# Redesigning an antibody Fv against Cas2

Our target is the CRISPR-associated endoribonuclease Cas2 from Brachyspira: MPFRLEDKYLILLIFFDLPTKTKYEKRIATKFRNHLLKDGFFMIQFSVYARISKNYALLEKHINRINKYLPNNGSVKTLIINKEQYNSMKELINTEEYNFEKCYRNSNQILYL

Our starting antibody Fv, numbered sequentially along each chain, is: VH: QVQLTESGPGLVAPSQSLSITCTVSGFSLISLFDHWVRQPPGKGLEWLVVIASSGLAIYNSALKSRLSISKDNSKSQVFLKMNSLQTDDTAMYYCARYSDDAYWGQGTTLTVSS VL: DIELTQSPATLSVTPGDSVSLSCRASQSVDDLLHWYQQKSHESPRLLIKYATELVSGIPSRFSGSGSGTDFTLSINSVETEDFGMYFCQQPDTNDSTFGGGTKLEIK

Structure prediction before any mutation:
Amino acid sequence: MPFRLEDKYLILLIFFDLPTKTKYEKRIATKFRNHLLKDGFFMIQFSVYARISKNYALLEKHINRINKYLPNNGSVKTLIINKEQYNSMKELINTEEYNFEKCYRNSNQILYL
Amino acid sequence: QVQLTESGPGLVAPSQSLSITCTVSGFSLISLFDHWVRQPPGKGLEWLVVIASSGLAIYNSALKSRLSISKDNSKSQVFLKMNSLQTDDTAMYYCARYSDDAYWGQGTTLTVSS
Amino acid sequence: DIELTQSPATLSVTPGDSVSLSCRASQSVDDLLHWYQQKSHESPRLLIKYATELVSGIPSRFSGSGSGTDFTLSINSVETEDFGMYFCQQPDTNDSTFGGGTKLEIK
């Protein structure tokens, strides 16, 4: 059975919890977030970012770049899922103030998962 | 240093199933994808399947109906199963891991012969 | 499927010659193309990743160029240990494919 095009997509999730007690720590956390955005990640919710790719080699390229700008302290986790898994996330509460994915879709990124 | 070692049955009769194991030793900070690739004698390379660290697998479309892959992260092992073997499945089978570099095992030979 | 066509199929050279190996993709793969060397009875060895990035530990006489559909692996001043098979690969998640290979042999 042939793959459907929608089944090709992979989503790289990044979860982080970085210290922000000092001004230096806040600057490092902001730099990390800005690097993710520059690399084409979009925010799902605070400290949770996603990158869509149709190619595993592109995801590996993104991870290699992330490793180069990882902070020395804190927690950064990754998870690779497909489109079906991403669309299966249940929103137990969804207020407009926290709907970052909707805002991102309006900026013409491909979110037809 | 990362090392990959394949182990399998060597010789299998047609219509039977292949089960091969890739064991990964050594430490790797980035271990996102494990691959299986085969090479028939005197021929080129054919990609079979990739499995992500999450267990998400993507198969060669021509072989998907006969392939399954799984992994045990606690034992650093990847398992490949191929059903309904035919003589043209005779090949060297390699596992490989992509991180900063590509690490390949030495391969394990499968011969499908009656 | 994206087909990769490598040429020539065989390249006979004398040590010290400079050579270029071609890989052409049936459709654009941007810079997502890898080059491997495979010597007899050995596993493939990654030489170049993402069309142009030389892998750590690979001699600088190897270089890669190209993007889109046309890619070249260059070896400046071939050495005796360079003889063997060379494969290109496009690493698409659903249809990762390898080229048919170029045999680099001693003249």

All the structures and binding effects you will meet here are computed, not measured.

## Around the target's helix

We begin with two swaps, heavy-chain Phe33 to Pro and light-chain Leu32 to Val, which are predicted to destabilize the complex severely. Phe33, in CDR-H1, rests against target Tyr56, Leu59 and Ile80, and Leu32, in CDR-L1, against target Asn55 and Leu58. The new design cannot be placed reliably. Both replacements are smaller, and proline constrains the backbone, so either might be responsible.

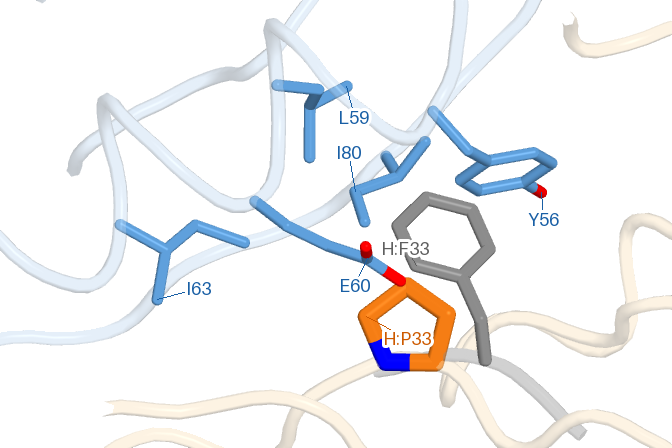
Heavy-chain Phe33 to Pro near target Tyr56, Leu59 and Ile80, with the old side chain gray, the new one orange and target residues blue. Only one of the repeated predictions is pictured each time, with dashes for its possible hydrogen bonds; the description keeps to bonds found in a majority of the models.

Next, heavy-chain Asp100 to Asn leaves predicted stability essentially unchanged. This CDR-H3 position only grazes target Asn64 in either form, so its charge seems to matter little. We keep the starting design.

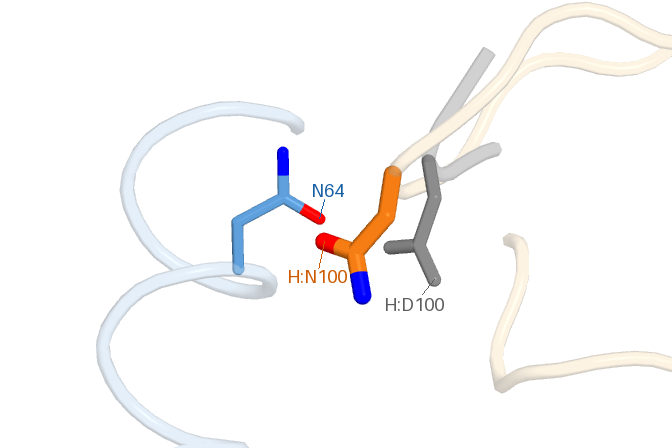
Heavy-chain Asp100 to Asn beside target Asn64.

Pairing heavy-chain Ser99 to Asp with light-chain Leu32 to Tyr is predicted to destabilize the complex. Position 99 just brushes target Asn64, before and after. The tyrosine keeps leucine's contact with target Leu58 but loses Asn55. That may contribute, though we cannot separate it from the added charge.

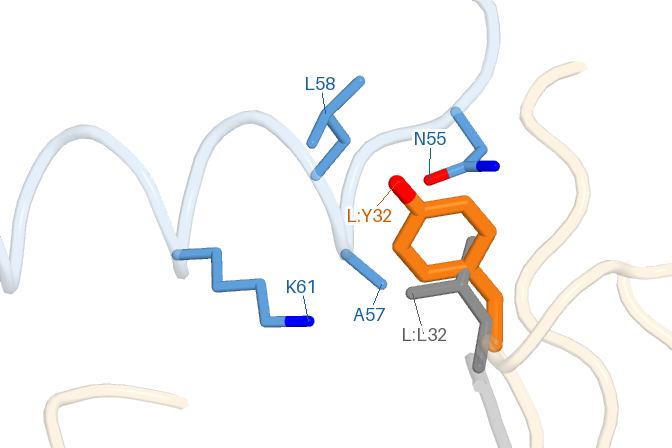
Light-chain Leu32 to Tyr with target Asn55, Ala57, Leu58 and Lys61.

## CDR-H2 and the other loops facing the target's strands

Now take heavy-chain Ser54 to Trp with light-chain Asn94 to Trp. The predicted destabilization is large. Ser54, in CDR-H2, hydrogen-bonds to the backbone of target Ile80, while Asn94, in CDR-L3, lies against target Lys8. No trustworthy arrangement emerges with the tryptophans; perhaps there is too little room for one or both.

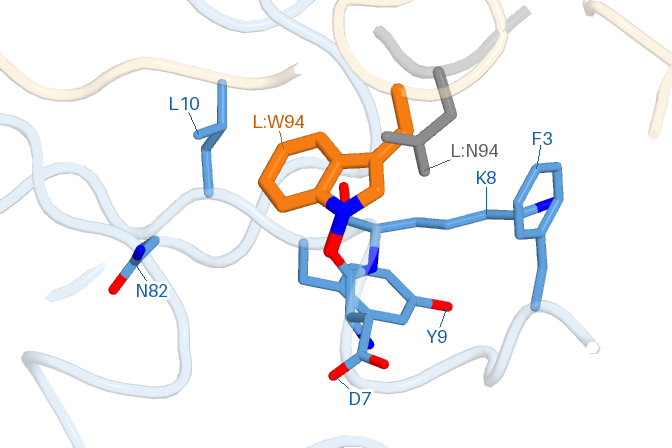
Light-chain Asn94 to Trp near target Lys8 and Leu10.

Heavy-chain Phe33 to Tyr, together with heavy-chain Ser99 to Lys, is also predicted to destabilize the complex. One swap adds a hydroxyl to the ring touching target Tyr56, Leu59 and Ile80; the other puts a long, charged side chain near target Asn64. The binding geometry becomes uncertain, so contacts cannot tell us which matters.

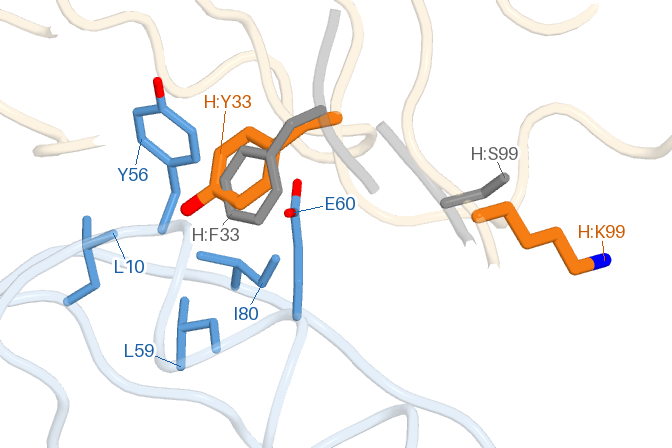
Heavy-chain Phe33 to Tyr and Ser99 to Lys, with target Tyr56, Leu59, Glu60 and Ile80.

With heavy-chain Leu56 to Phe and light-chain Asn94 to Met, we get a strong predicted destabilization. Leu56, in CDR-H2, sits on target Ile81 and Asn82, and Asn94 on target Lys8. Both replacements are bulkier, and crowding is plausible, but the design has no dependable placement in which to check.

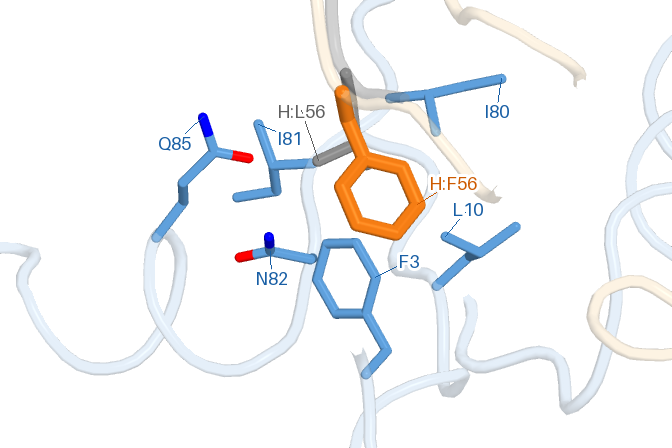
Heavy-chain Leu56 to Phe near target Ile80, Ile81 and Asn82.

What about heavy-chain Leu56 to Gln alone? It is predicted to destabilize the complex. Again the placement is unclear, but now a single swap is responsible. A polar amide probably suits the surface of target Ile81 less well than a hydrocarbon does. The start remains the best design so far.

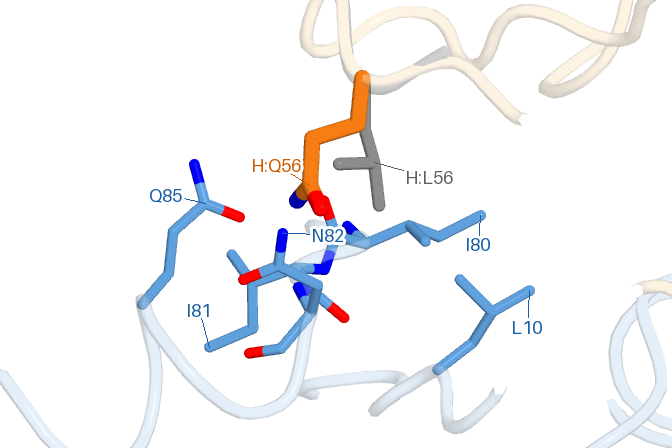
Heavy-chain Leu56 to Gln, laid onto the earlier design's pose, near target Ile81 and Asn82.

## CDR-L1 against the helix

Light-chain Leu32 to Phe is predicted to stabilize the complex. The ring keeps leucine's contacts with target Asn55 and Leu58 and adds Ala57. Nearby, light-chain Thr93 gains a hydrogen bond to the backbone of target Tyr56, and light-chain Ser96 settles against that tyrosine. A broad nonpolar face seems to cover the start of this helix well. The earlier tyrosine here had an extra hydroxyl and a companion swap, either of which could explain the difference. We carry Phe32 forward.

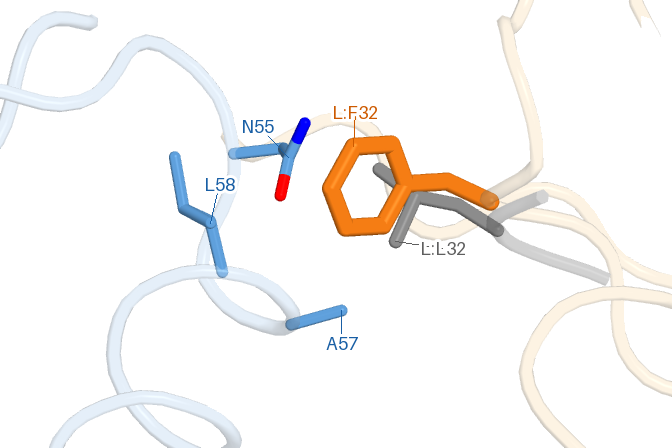
Light-chain Leu32 to Phe with target Asn55, Ala57 and Leu58.

Next door, light-chain Asp31 to Phe makes no appreciable difference to predicted stability. The salt bridge to target Lys61 disappears, and the ring finds no lasting partner. However, light-chain Glu53 now pairs with that lysine, and heavy-chain Val50 meets target Tyr56, which may compensate. Asp31 stays.

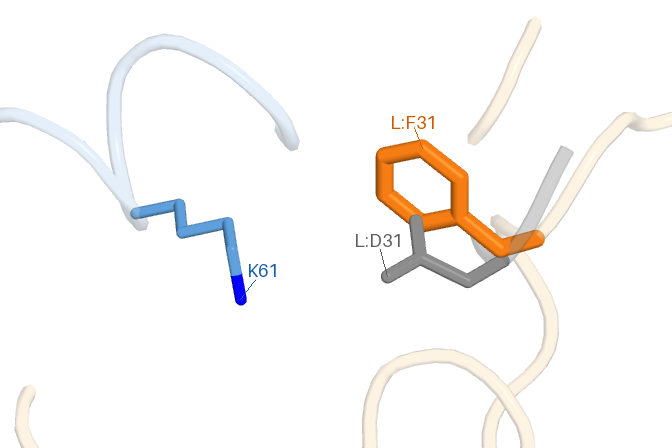
Light-chain Asp31 to Phe beside target Lys61.

## Across the strands and the helix

Heavy-chain Leu56 to Ala is predicted to leave the complex about as stable as the best design so far. Even alanine reaches target Ile81 and Asn82, so leucine's length appears unnecessary. Elsewhere, gains and losses may cancel: heavy-chain Ser54 picks up a hydrogen bond to target Gln85, for instance, while heavy-chain Ile30 leaves target Ile63 and Asn67. We do not adopt it.

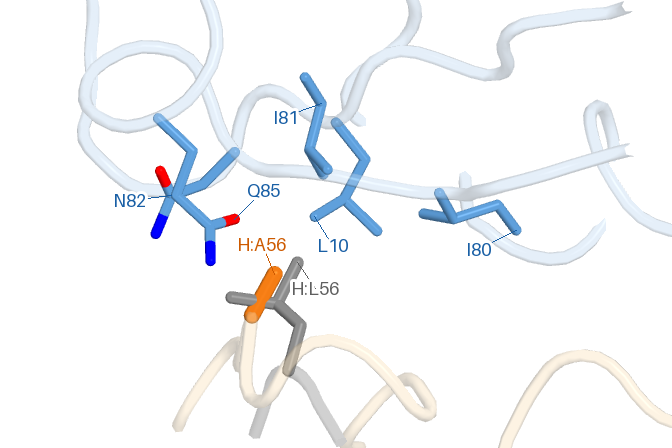
Heavy-chain Leu56 to Ala near target Ile81, Asn82 and Gln85.

In CDR-L3, light-chain Thr93 to Glu is predicted to destabilize the complex. Threonine touches target Leu10 and hydrogen-bonds to the backbone of target Lys54, Asn55 and Tyr56. Glutamate merely skims target Lys8 and Asn55, and light-chain Ser96 loses its hold on target Tyr56. Threonine's compact pairing of hydroxyl and methyl seems hard to replace.

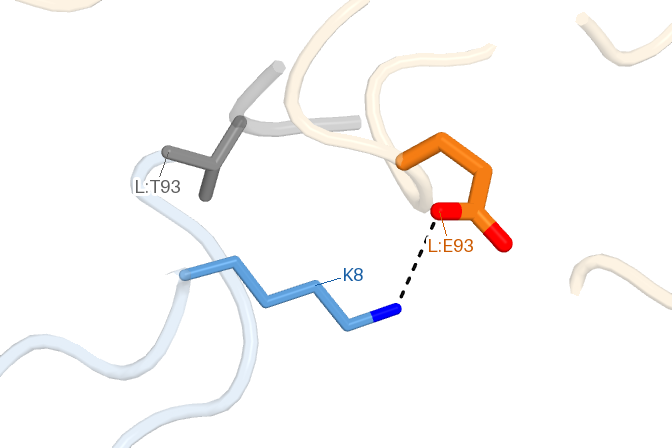
Light-chain Thr93 to Glu near target Lys8, with the old binder laid onto the new pose.

For heavy-chain Leu32 to Asp, the prediction is a greatly destabilized complex. This CDR-H1 leucine lies against target Ile63 and Ile80, and with aspartate no credible placement remains. The likely cost is stripping water from a charge to put it among hydrophobic side chains.

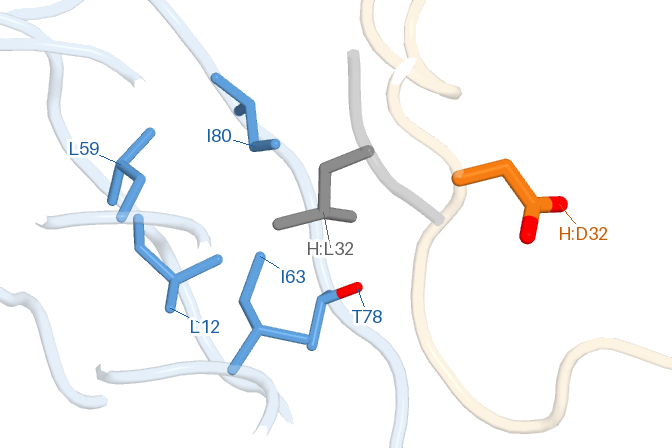
Heavy-chain Leu32 to Asp among target Leu12, Leu59, Ile63 and Ile80.

Two light-chain swaps, Phe32 to Asp and Tyr50 to Asp, are predicted to destabilize the complex sharply. Both aspartates form salt bridges with target Lys61, and Asp32 hydrogen-bonds to target Asn55. But the rings' packing over target Ala57, Leu58 and Lys61 is gone, as is the hydrogen bond from Tyr50, in CDR-L2, to the Ala57 backbone. Apparently, new charge pairs cannot repay those losses.

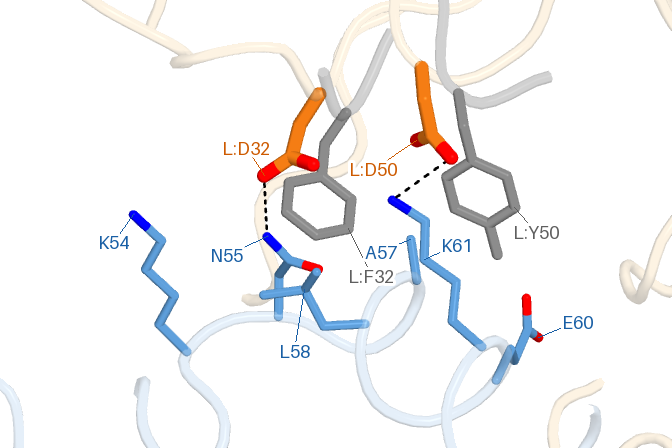
Light-chain Phe32 to Asp and Tyr50 to Asp with target Asn55, Ala57, Leu58 and Lys61.

Combining light-chain Pro91 to Asp with light-chain Thr93 to Ser gives a predicted destabilization. Asp91 still touches target Tyr56 and Ala57, but serine holds none of threonine's contacts, and light-chain Ser96 lets go of target Tyr56. Light-chain Asp30 and Asp92 gain salt bridges to target Lys54, seemingly too little in return. Either swap could be the cause.

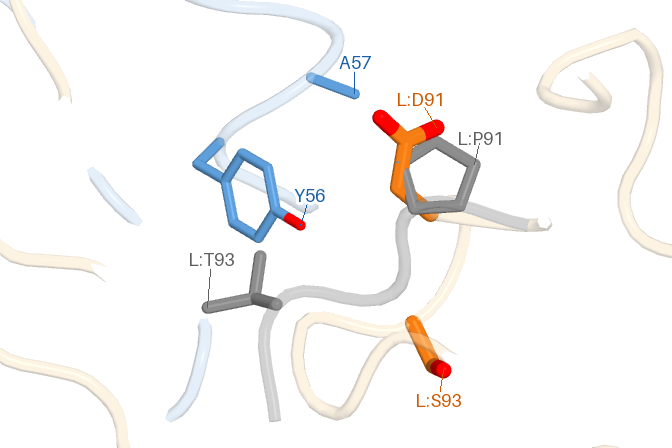
Light-chain Thr93 to Ser and Pro91 to Asp near target Tyr56 and Ala57, with the old binder laid onto the new pose.

## CDR-H2 and the central aromatic contacts

Heavy-chain Ser53 to Asp with heavy-chain Leu56 to Val is predicted to stabilize the complex. Position 53 has no persistent target contact either way. Valine touches target Ile80 and Ile81, where leucine touched Ile81 and Asn82. Heavy-chain Trp47 and Val50 also meet target Tyr56, and heavy-chain Ile58 reaches target Lys8. The shorter, branched side chain may let the loop sit closer, though Asp53 could act indirectly. Both swaps join Phe32 in the best design so far.

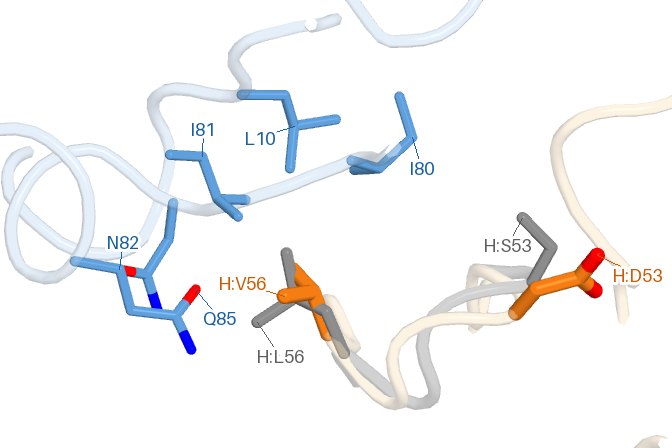
Heavy-chain Leu56 to Val and Ser53 to Asp, with target Ile80, Ile81 and Asn82.

Then come heavy-chain Phe33 to Lys and light-chain Phe32 to Tyr, predicted to destabilize the complex by a wide margin. Phe33 has been touching target Leu10, Tyr56, Leu59, Glu60 and Ile80, and Phe32 target Asn55, Ala57 and Leu58. Now the antibody docks differently, with Lys33 at target Leu70 and Pro71, and Tyr32 at target Arg27. A charge in the largely hydrophobic patch is a plausible cause, although neither swap is isolated. We keep neither.

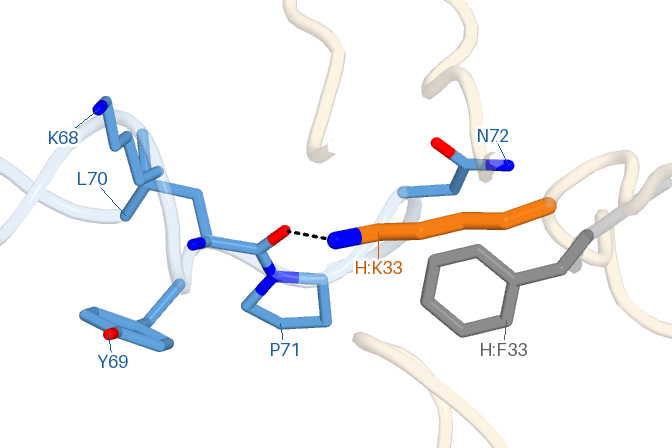
Heavy-chain Phe33 to Lys near target Leu70 and Pro71, with the old binder laid onto the new pose.

## The whole interface

The best design overall carries light-chain Leu32 to Phe, heavy-chain Ser53 to Asp and heavy-chain Leu56 to Val. It is predicted to form a much more stable complex than the start, with moderate confidence in the modelled interface.

Its sequence is: VH: QVQLTESGPGLVAPSQSLSITCTVSGFSLISLFDHWVRQPPGKGLEWLVVIADSGVAIYNSALKSRLSISKDNSKSQVFLKMNSLQTDDTAMYYCARYSDDAYWGQGTTLTVSS VL: DIELTQSPATLSVTPGDSVSLSCRASQSVDDFLHWYQQKSHESPRLLIKYATELVSGIPSRFSGSGSGTDFTLSINSVETEDFGMYFCQQPDTNDSTFGGGTKLEIK

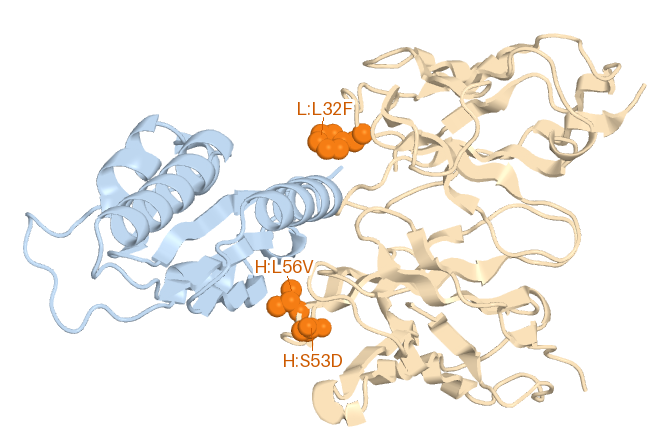
The whole final complex, with the target pale blue, the binder pale orange and side chains that differ from the start as orange spheres.

So what does this target want? The predictions favor nonpolar cover for target Tyr56, Leu59, Ile63 and Ile80, supplied by heavy-chain Leu32 and Phe33. Along the neighboring helix surface, they favor rings: light-chain Phe32, and probably Tyr50. Beside target Ile81, they favor a modest aliphatic side chain at heavy-chain 56. Light-chain Thr93 is worth keeping for its hydrogen bonds to the target backbone, and heavy-chain Ser54 may be too. Light-chain 31 and heavy-chain 100 each tolerate the swap tried.

The predictions argue against a charge at heavy-chain 32, glutamine at heavy-chain 56, and trading aromatic packing for salt bridges. More tentatively, since these swaps come only in pairs, avoid replacing heavy-chain Phe33 or adding bulk at heavy-chain 54 and 56 or light-chain 94.